Shaping a minibinder against a deazaflavin-dependent oxidoreductase

The target is a Streptomyces deazaflavin-dependent oxidoreductase of the nitroreductase family, or possibly one domain of it.

Target sequence: MSPSEFNQKIIEEFRGNAGRVGGMFENLPLVLLTTTGARTGKVTTTPLAYTQDGDRVLVFASNGGADRHPAWYWNISAHPRVTVEVGTGSGEVETYEATAVALQGEERDRLYAAQAERVPAFAEYQAGTSRVIPVVALERTAP

The binder is a 65-residue miniprotein with three helices.

Starting sequence: SRETREAAEELREVAREVAKLIEELKGKLEGFRGKLEEVVRAVREGDLERAKDLLIQLKEAKKIL

Here is the predicted structure of the unmutated complex.
Amino acid sequence: MSPSEFNQKIIEEFRGNAGRVGGMFENLPLVLLTTTGARTGKVTTTPLAYTQDGDRVLVFASNGGADRHPAWYWNISAHPRVTVEVGTGSGEVETYEATAVALQGEERDRLYAAQAERVPAFAEYQAGTSRVIPVVALERTAP
Amino acid sequence: SRETREAAEELREVAREVAKLIEELKGKLEGFRGKLEEVVRAVREGDLERAKDLLIQLKEAKKIL
């Protein structure tokens, strides 16, 4: 199975199963983030773990702890308008437009630390790289 | 053979990566437990192709976190 086939399988299950994905992700809520390629304009959908912060979804540009930002982070830096798909908890998937905002300074640090407390892997990701791992808020765009 | 030694080295690396992930996640993402059992079985059976496929799945799953 290739990396792209892995993501596609997750996306298909997410969309066909009310936003739930089993197996390794049985108890890890996911969103689908659809971004526009920074250089290419190509539309790409990426499954990501998330947490809720009030009215906004937070996603983390951890890239599995790699020293490089993930492609989707560069995409939102160039094209911050994104599409979000998230399970509602009632058997449905909500789809909405959002503006992706990379959080800065103390706010980024506080929210990343909170995630690292919930999921210890995030502490190891940050400790393993000099890159400051971005925290990105997905802020709903008014109609 | 050379191929067998290379496969064993790759399988041991997969096992180390999975063990590290289990330690990092320590009861937080229990779905990884089933995948660990699959990796252990592939290593025991010397099934390099299955072990490499499982490694890809684990590496990609880690990026979703």
């Amino acid at each position: 199975m290739s990396p792209s086939e892995f993501n596609q399988k997750i996306i298909e299950e997410f969309r066909g199963n009310a936003g739930r994905v089993g197996g390794m992700f049985e108890n890890l809520p996911l969103v689908l983030l659809t971004t526009t390629g920074a250089r290419t304009g190509k539309v790409t959908t990426t499954p990501l773990a998330y947490t809720q912060d009030g009215d906004r979804v937070l996603v983390f540009a951890s890239n599995g702890g790699a020293d490089r930002h993930p492609a989707w982070y560069w995409n939102i830096s160039a094209h911050p308008r994104v599409t979000v798909e998230v399970g509602t908890g009632s058997g449905e998937v909500e789809t909405y437009e959002a503006t992706a905002v990379a959080l800065q300074g103390e706010e980024r640090d506080r929210l990343y630390a909170a995630q690292a407390e919930r999921v210890p892997a995030f502490a190891e990701y940050q400790a393993g790289t000099s890159r400051v791992i971005p925290v990105v808020a997905l802020e709903r765009t008014a109609p | 053979s050379r191929e067998t030694r290379e496969a064993a080295e790759e399988l041991r690396e997969v096992a180390r990566e999975v063990a590290k992930l289990i330690e990092e996640l320590k009861g937080k993402l229990e779905g990884f437990r089933g995948k660990l059992e699959e990796v252990v079985r592939a290593v025991r059976e010397g099934d390099l192709e299955r072990a490499k496929d499982l490694l890809i799945q684990l590496k990609e799953a880690k990026k979703i976190l």

The site includes the target's amino terminus from Met1 to Ile10, a loop from Gly23 to Leu28, strand residues Leu30 and Pro47 to Ala49, a loop at Asn63 and Gly64, and a mostly helical stretch from Gln115 to Tyr125. All structures here are models, and every verdict on binding is computed from them rather than measured. Each candidate carries mutations in the binder and is compared with the reference, the best design up to that point.

The first candidate changes leucine 25 to arginine, glutamate 30 to aspartate and lysine 35 to isoleucine, and predicted binding is improved. In helix 1, Leu25 only grazes the target's Ala121, whereas Arg25 lies against its Val119. In helix 2, Asp30 brushes the target's Asn27, and Ile35 keeps the lysine's contact with the target's Met24, offering a fully nonpolar partner. The binder's Lys20 also gains a salt bridge to the target's Glu124, and its Glu24 settles against the target's Val119 and Pro120. The credit cannot be divided from this result alone, and all three mutations enter the reference.

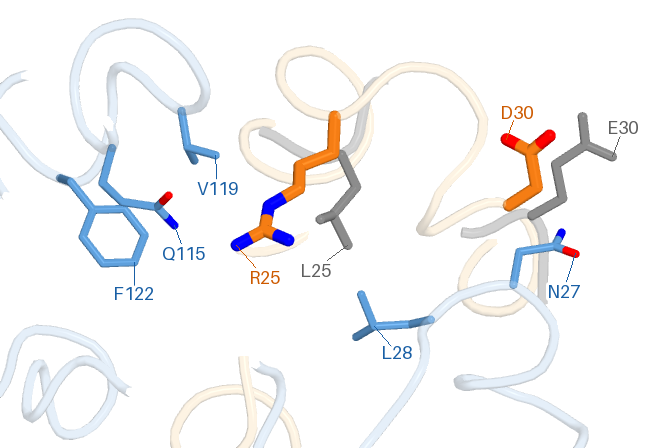
Leucine 25 to arginine and glutamate 30 to aspartate near the target's Asn27 and Val119, with old side chains gray, new ones orange and target residues blue. In every panel, a dashed line is a polar contact in that particular model; the text counts only contacts that most of the models share.

With glutamine 57 changed to glutamate, predicted binding is reduced. In helix 3, Gln57 rests on the target's Phe6. Glutamate keeps that contact and adds the target's Met1, so the cost may come from placing a charge among nonpolar groups.

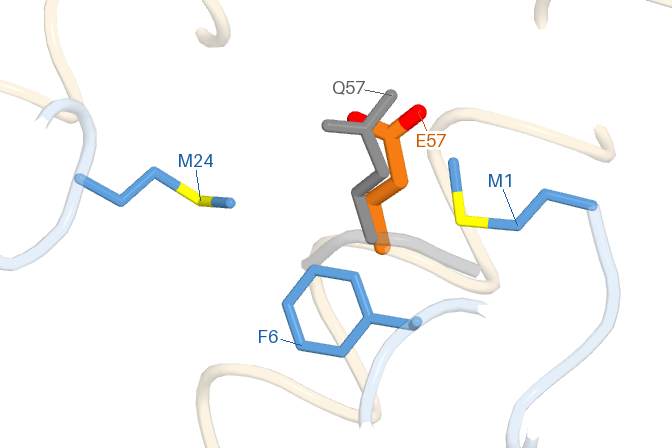
Glutamine 57 to glutamate beside the target's Met1, Phe6 and Met24.

Changing glutamine 57 to phenylalanine gives what is expected to be a much weaker binder. The ring reaches the target's Met1, Phe6 and Met24, seemingly ideal company, but the binder's Glu24 leaves the target's Val119. Extra bulk here may disturb the seating of the whole binder.

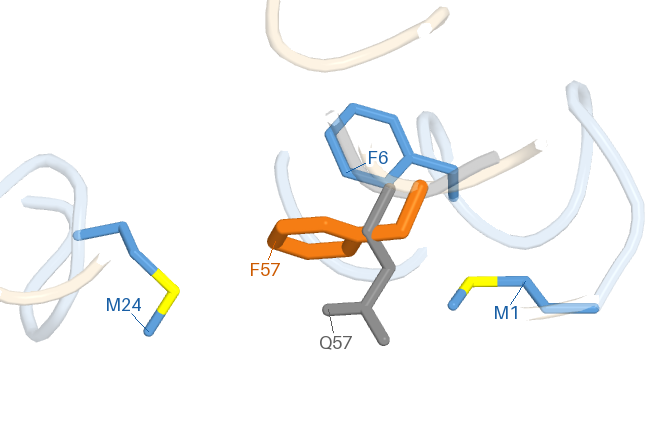
Glutamine 57 to phenylalanine beside the target's Met1, Phe6 and Met24.

Mutating arginine 25 to aspartate greatly reduces predicted binding. Arginine's long stem can cover the target's Val119, while the short aspartate finds no stable partner. The binder's neighboring Glu24 also loses its packing on the target's Val119 and Pro120 and its hydrogen bond to the backbone of Ala121.

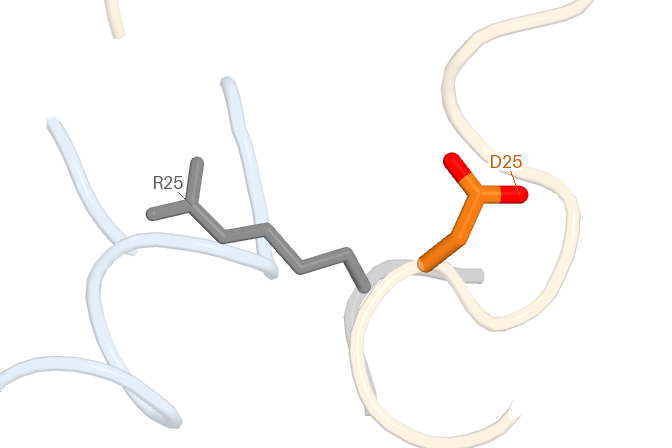
Arginine 25 to aspartate, with no target residue near enough to draw.

The next candidate combines leucine 21 to aspartate, phenylalanine 32 to valine and glutamine 57 to arginine, and is expected to be a far weaker binder. In the reference, Leu21 lightly touches the target's Val119, Ala121 and Tyr125, Phe32 sits against its Met24 and Phe25, and Gln57 meets its Phe6. The candidate has no reliably modeled pose. Adding charges near nonpolar surfaces and removing a large ring are both plausible causes.

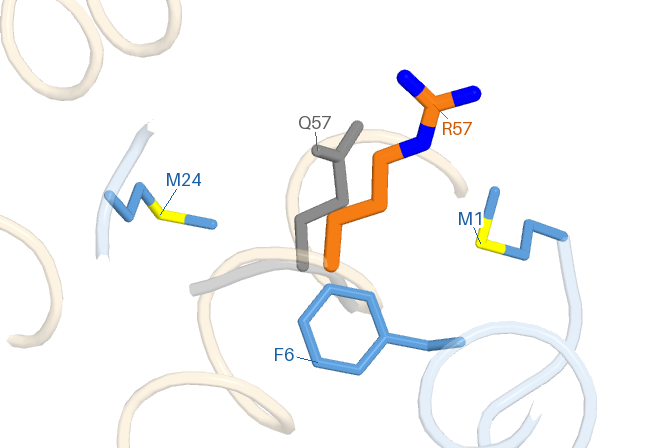
Glutamine 57 to arginine near the target's Met1, Phe6 and Met24.

When lysine 20 becomes arginine, predicted binding is sharply reduced. The positive charge remains, yet the salt bridge to the target's Glu124 disappears, as does the contact between the binder's Glu24 and the target's Val119. The pairing seems to depend on side-chain geometry as well as charge.

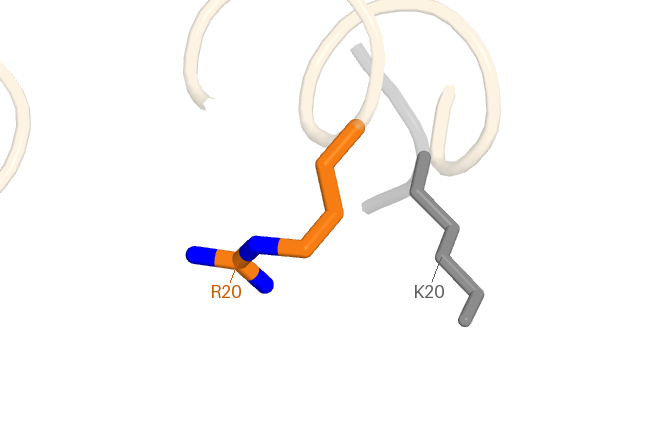
Lysine 20 to arginine, with no target residue within drawing range.

Leucine 21 to arginine is expected to make a much weaker binder. The leucine's light, largely nonpolar contacts give way to a salt bridge with the target's Glu124, which the binder's Arg25 also joins. However, the pose shifts, the binder's Lys20 loses that partner, and its Glu24 leaves the target's Val119 and Pro120. The new ion pairs apparently do not repay the displaced contacts.

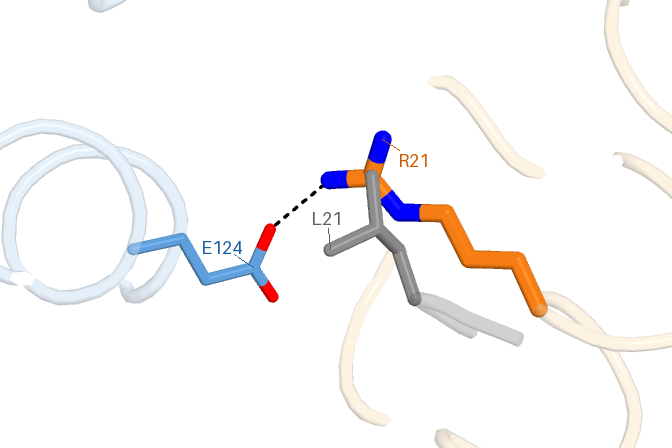
Leucine 21 to arginine beside the target's Glu124.

Replacing glutamate 60 with histidine leaves predicted binding greatly reduced. Glu60, in helix 3, lies against the target's Pro3 and Phe6. Histidine retains both, touches the target's Ser2 and hydrogen-bonds to the backbone of its Met1. Meanwhile the binder's Glu24 loses the target's Val119 and Ala121, suggesting that the ring is accommodated at the expense of helix 1.

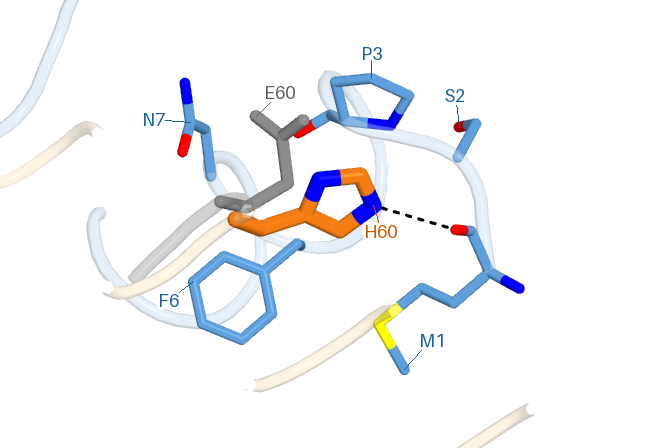
Glutamate 60 to histidine beside the target's Met1, Ser2, Pro3 and Phe6.

Glycine 27 to aspartate, isoleucine 35 to valine and lysine 62 to asparagine together reduce predicted binding by a wide margin. Asp27 loses the glycine's glancing contact with the target's Asn27, while Val35 still meets its Met24. Asn62 keeps the hydrogen bond to the target's Gly64 backbone and adds bonds to its Tyr125. Yet the binder's Lys20 salt bridge is gone, along with its Glu24 packing on the target's Val119 and Pro120. No single mutation can be blamed.

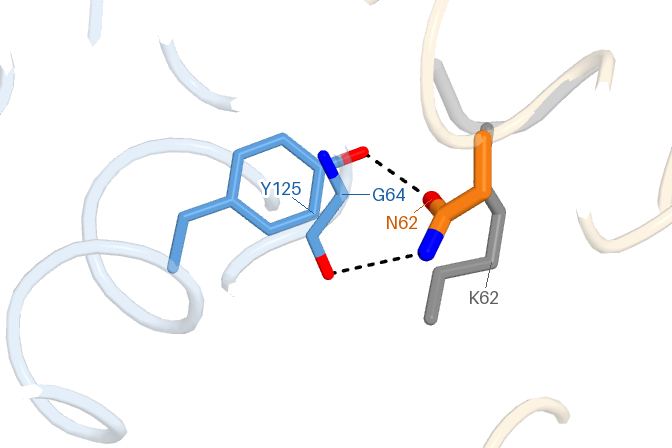
Lysine 62 to asparagine beside the target's Gly64 and Tyr125.

A candidate with lysine 20 to glutamate, glycine 27 to tyrosine and glutamate 60 to alanine is expected to be a far weaker binder. Glu20 forfeits the salt bridge, having the same charge as the target's Glu124. Tyr27 finds no lasting partner, and the small Ala60 keeps the target's Phe6 but loses its Pro3. Any of these could contribute.

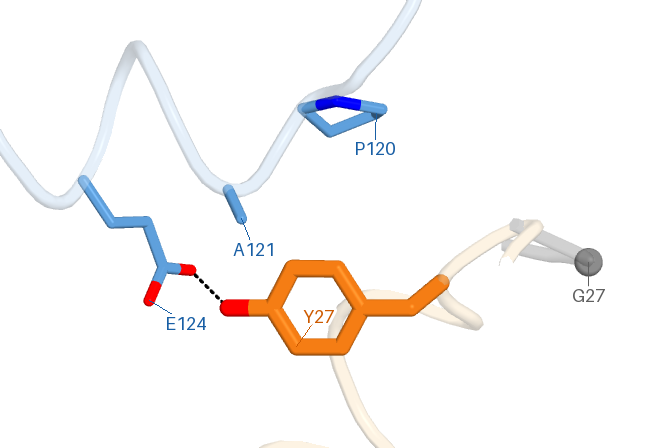
Glycine 27 to tyrosine near the target's Pro120, Ala121 and Glu124.

Returning arginine 25 to leucine reduces predicted binding markedly. Leucine gives up the target's Val119 and merely skims its Tyr125. The binder's Lys20 salt bridge and Glu24 packing on the target's Val119 and Pro120 vanish too. Because Asp30 and Ile35 remain in the binder, this reversal isolates the value of Arg25 in the reference. Neither leucine nor aspartate replaces it, perhaps because its length and positive charge together help position helix 1.

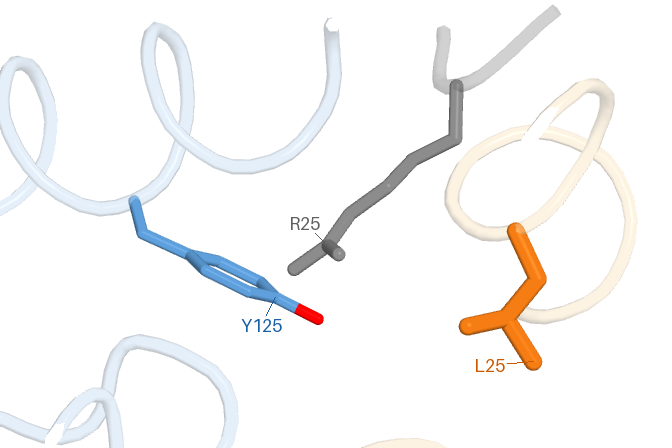
Arginine 25 to leucine near the target's Tyr125.

With isoleucine 64 changed to arginine, predicted binding is drastically reduced. Ile64, at the end of helix 3, nestles among the target's Phe25, Leu30, Pro47 and Leu48, and its backbone hydrogen-bonds to that of the target's Ala49. The candidate yields no dependable pose, probably because this nonpolar pocket cannot house a long, charged side chain.

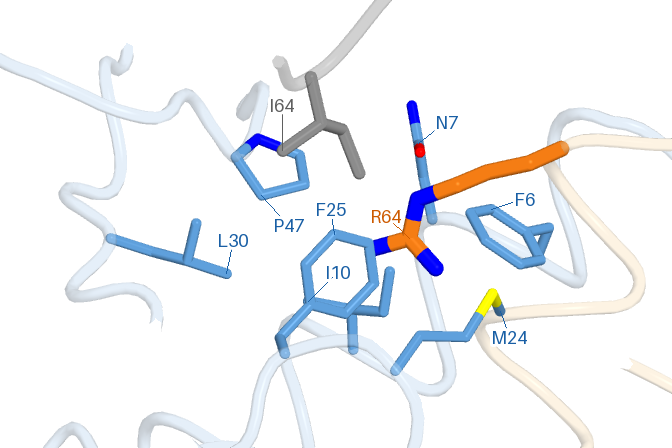
Isoleucine 64 to arginine among the target's Phe6, Phe25, Leu30 and Pro47.

Leucine 65 to arginine is expected to give a much weaker binder. The terminal leucine makes only light contact with the target's Leu28, Ala49 and Phe122, yet with arginine the model finds no convincing placement. Even loose contact with nonpolar surroundings may make a position intolerant of charge.

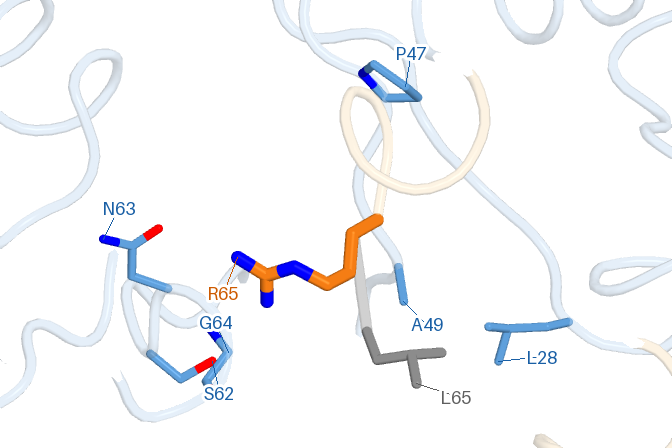
Leucine 65 to arginine near the target's Leu28, Pro47 and Ala49.

Combining lysine 28 to valine, glycine 31 to glutamate and aspartate 53 to asparagine greatly reduces predicted binding. Asn53 preserves the hydrogen bond to the target's Met1 backbone, but the pose moves. Positions 28 and 31, formerly beside the target's Gly23 to Leu28 loop, now meet its helical stretch, Val28 at Ala121 and Tyr125, and Glu31 at Val119. The binder's Lys20 and Glu24 lose partners there. A side chain at position 31 may crowd the loop, though this is not tested alone.

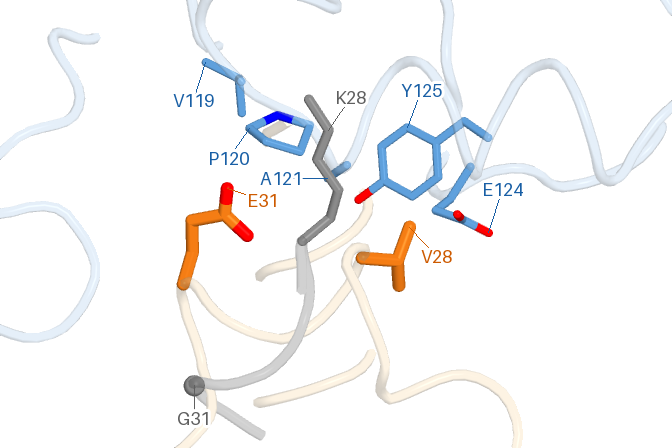
Lysine 28 to valine and glycine 31 to glutamate near the target's Val119, Ala121 and Tyr125.

When glutamate 60 becomes lysine, predicted binding is improved. Lysine lies on the same target residues, Pro3 and Phe6, and the binder's Ile64 gains contact with Phe6. Its flexible hydrocarbon stem may cover this surface better than glutamate, without the rigid ring of histidine, although the contacts change too little to be sure. Lys60 joins the reference.

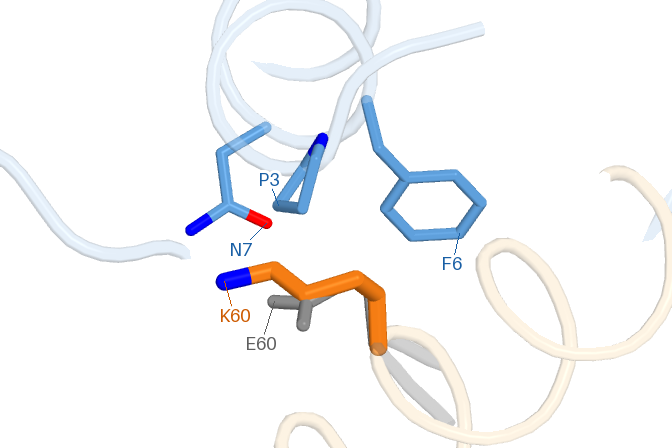
Glutamate 60 to lysine beside the target's Pro3, Phe6 and Asn7.

Changing leucine 21 to isoleucine, aspartate 53 to histidine and isoleucine 56 to threonine yields what is expected to be a far weaker binder. In the reference, Leu21 skirts the target's helical stretch, Asp53 bonds to its Met1 backbone and Ile56 rests on its Pro3. No trustworthy pose emerges. Histidine may break the bond and threonine offers less nonpolar surface, but the effects cannot be separated.

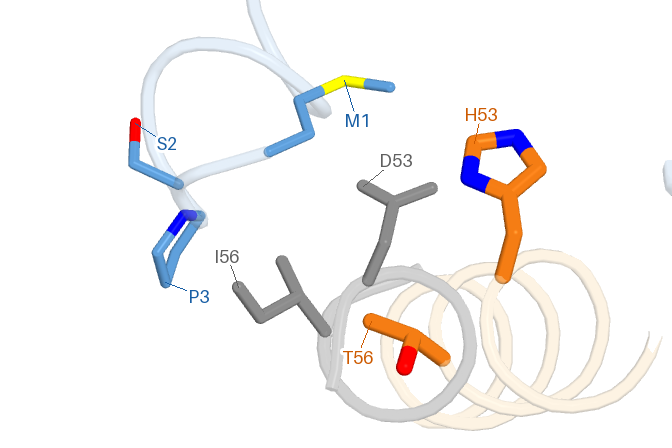
Isoleucine 56 to threonine and aspartate 53 to histidine near the target's Met1, Ser2 and Pro3.

Alanine 51 to methionine is expected to produce a stronger binder. Neither residue makes steady contact with the target, so direct contacts do not explain the gain. Elsewhere, the binder's Ile22 reaches the target's Met24, and its Lys28 forms a backbone hydrogen bond with the target's Glu26, while contacts with the target's Leu28 are lost. Methionine may adjust how the binder's helices pack together, and it is kept.

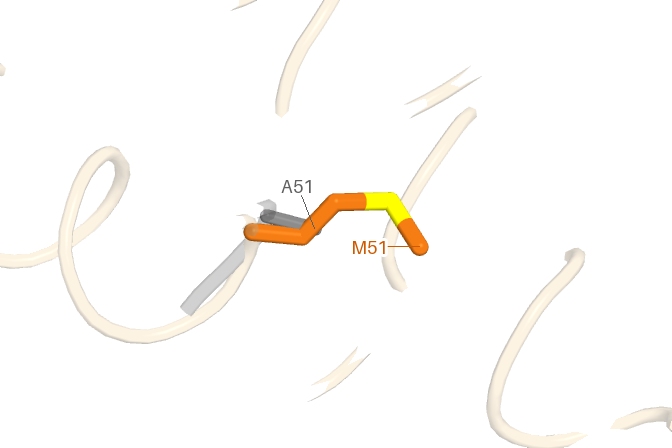
Alanine 51 to methionine, with no target residue close enough to show.

This candidate is the best overall. It carries Arg25, Asp30, Ile35, Met51 and Lys60, has a confidently modeled interface, and is expected to be a much stronger binder than the starting design.

Final sequence: SRETREAAEELREVAREVAKLIEERKGKLDGFRGILEEVVRAVREGDLERMKDLLIQLKKAKKIL

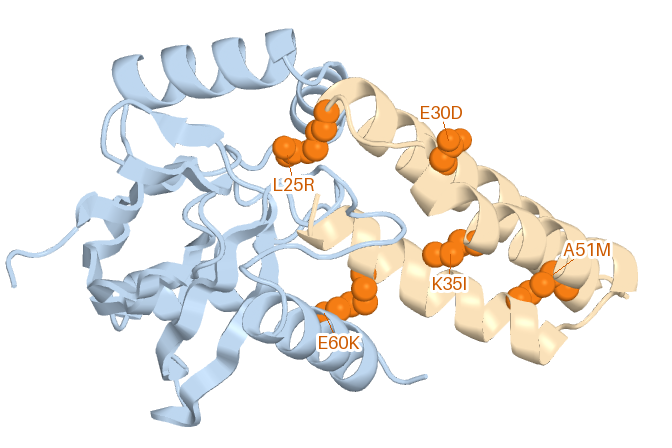
The final complex, with the target pale blue, the binder pale orange and side chains that differ from the start as orange spheres.

The predictions favor a binder that holds several parts of this site at once. In helix 1, they favor Lys20 paired with the target's Glu124, Arg25 on its Val119, and Glu24 against its Val119 to Ala121. The contact between the binder's Glu24 and the target's Val119 is lost in every much weaker candidate that retains a reliable pose. The target's Met24 is covered by the binder's nonpolar Ile22, Phe32, Ile35 and Ala61, with Gly31 bonding backbone to backbone.

In helix 3, the favored design has Asp53 bonded to the target's Met1 backbone, and Ile56, a neutral Gln57 and a flexible Lys60 over its Pro3 and Phe6. The binder's Ile64 and Leu65 supply nonpolar side chains near the target's Phe25, while Met51 appears to help indirectly. The predictions disfavor arginine at binder positions 20, 21, 64 and 65, aspartate or leucine at 25, glutamate or phenylalanine at 57, histidine at 60, and new local contacts that come at the cost of helix 1's hold on the target.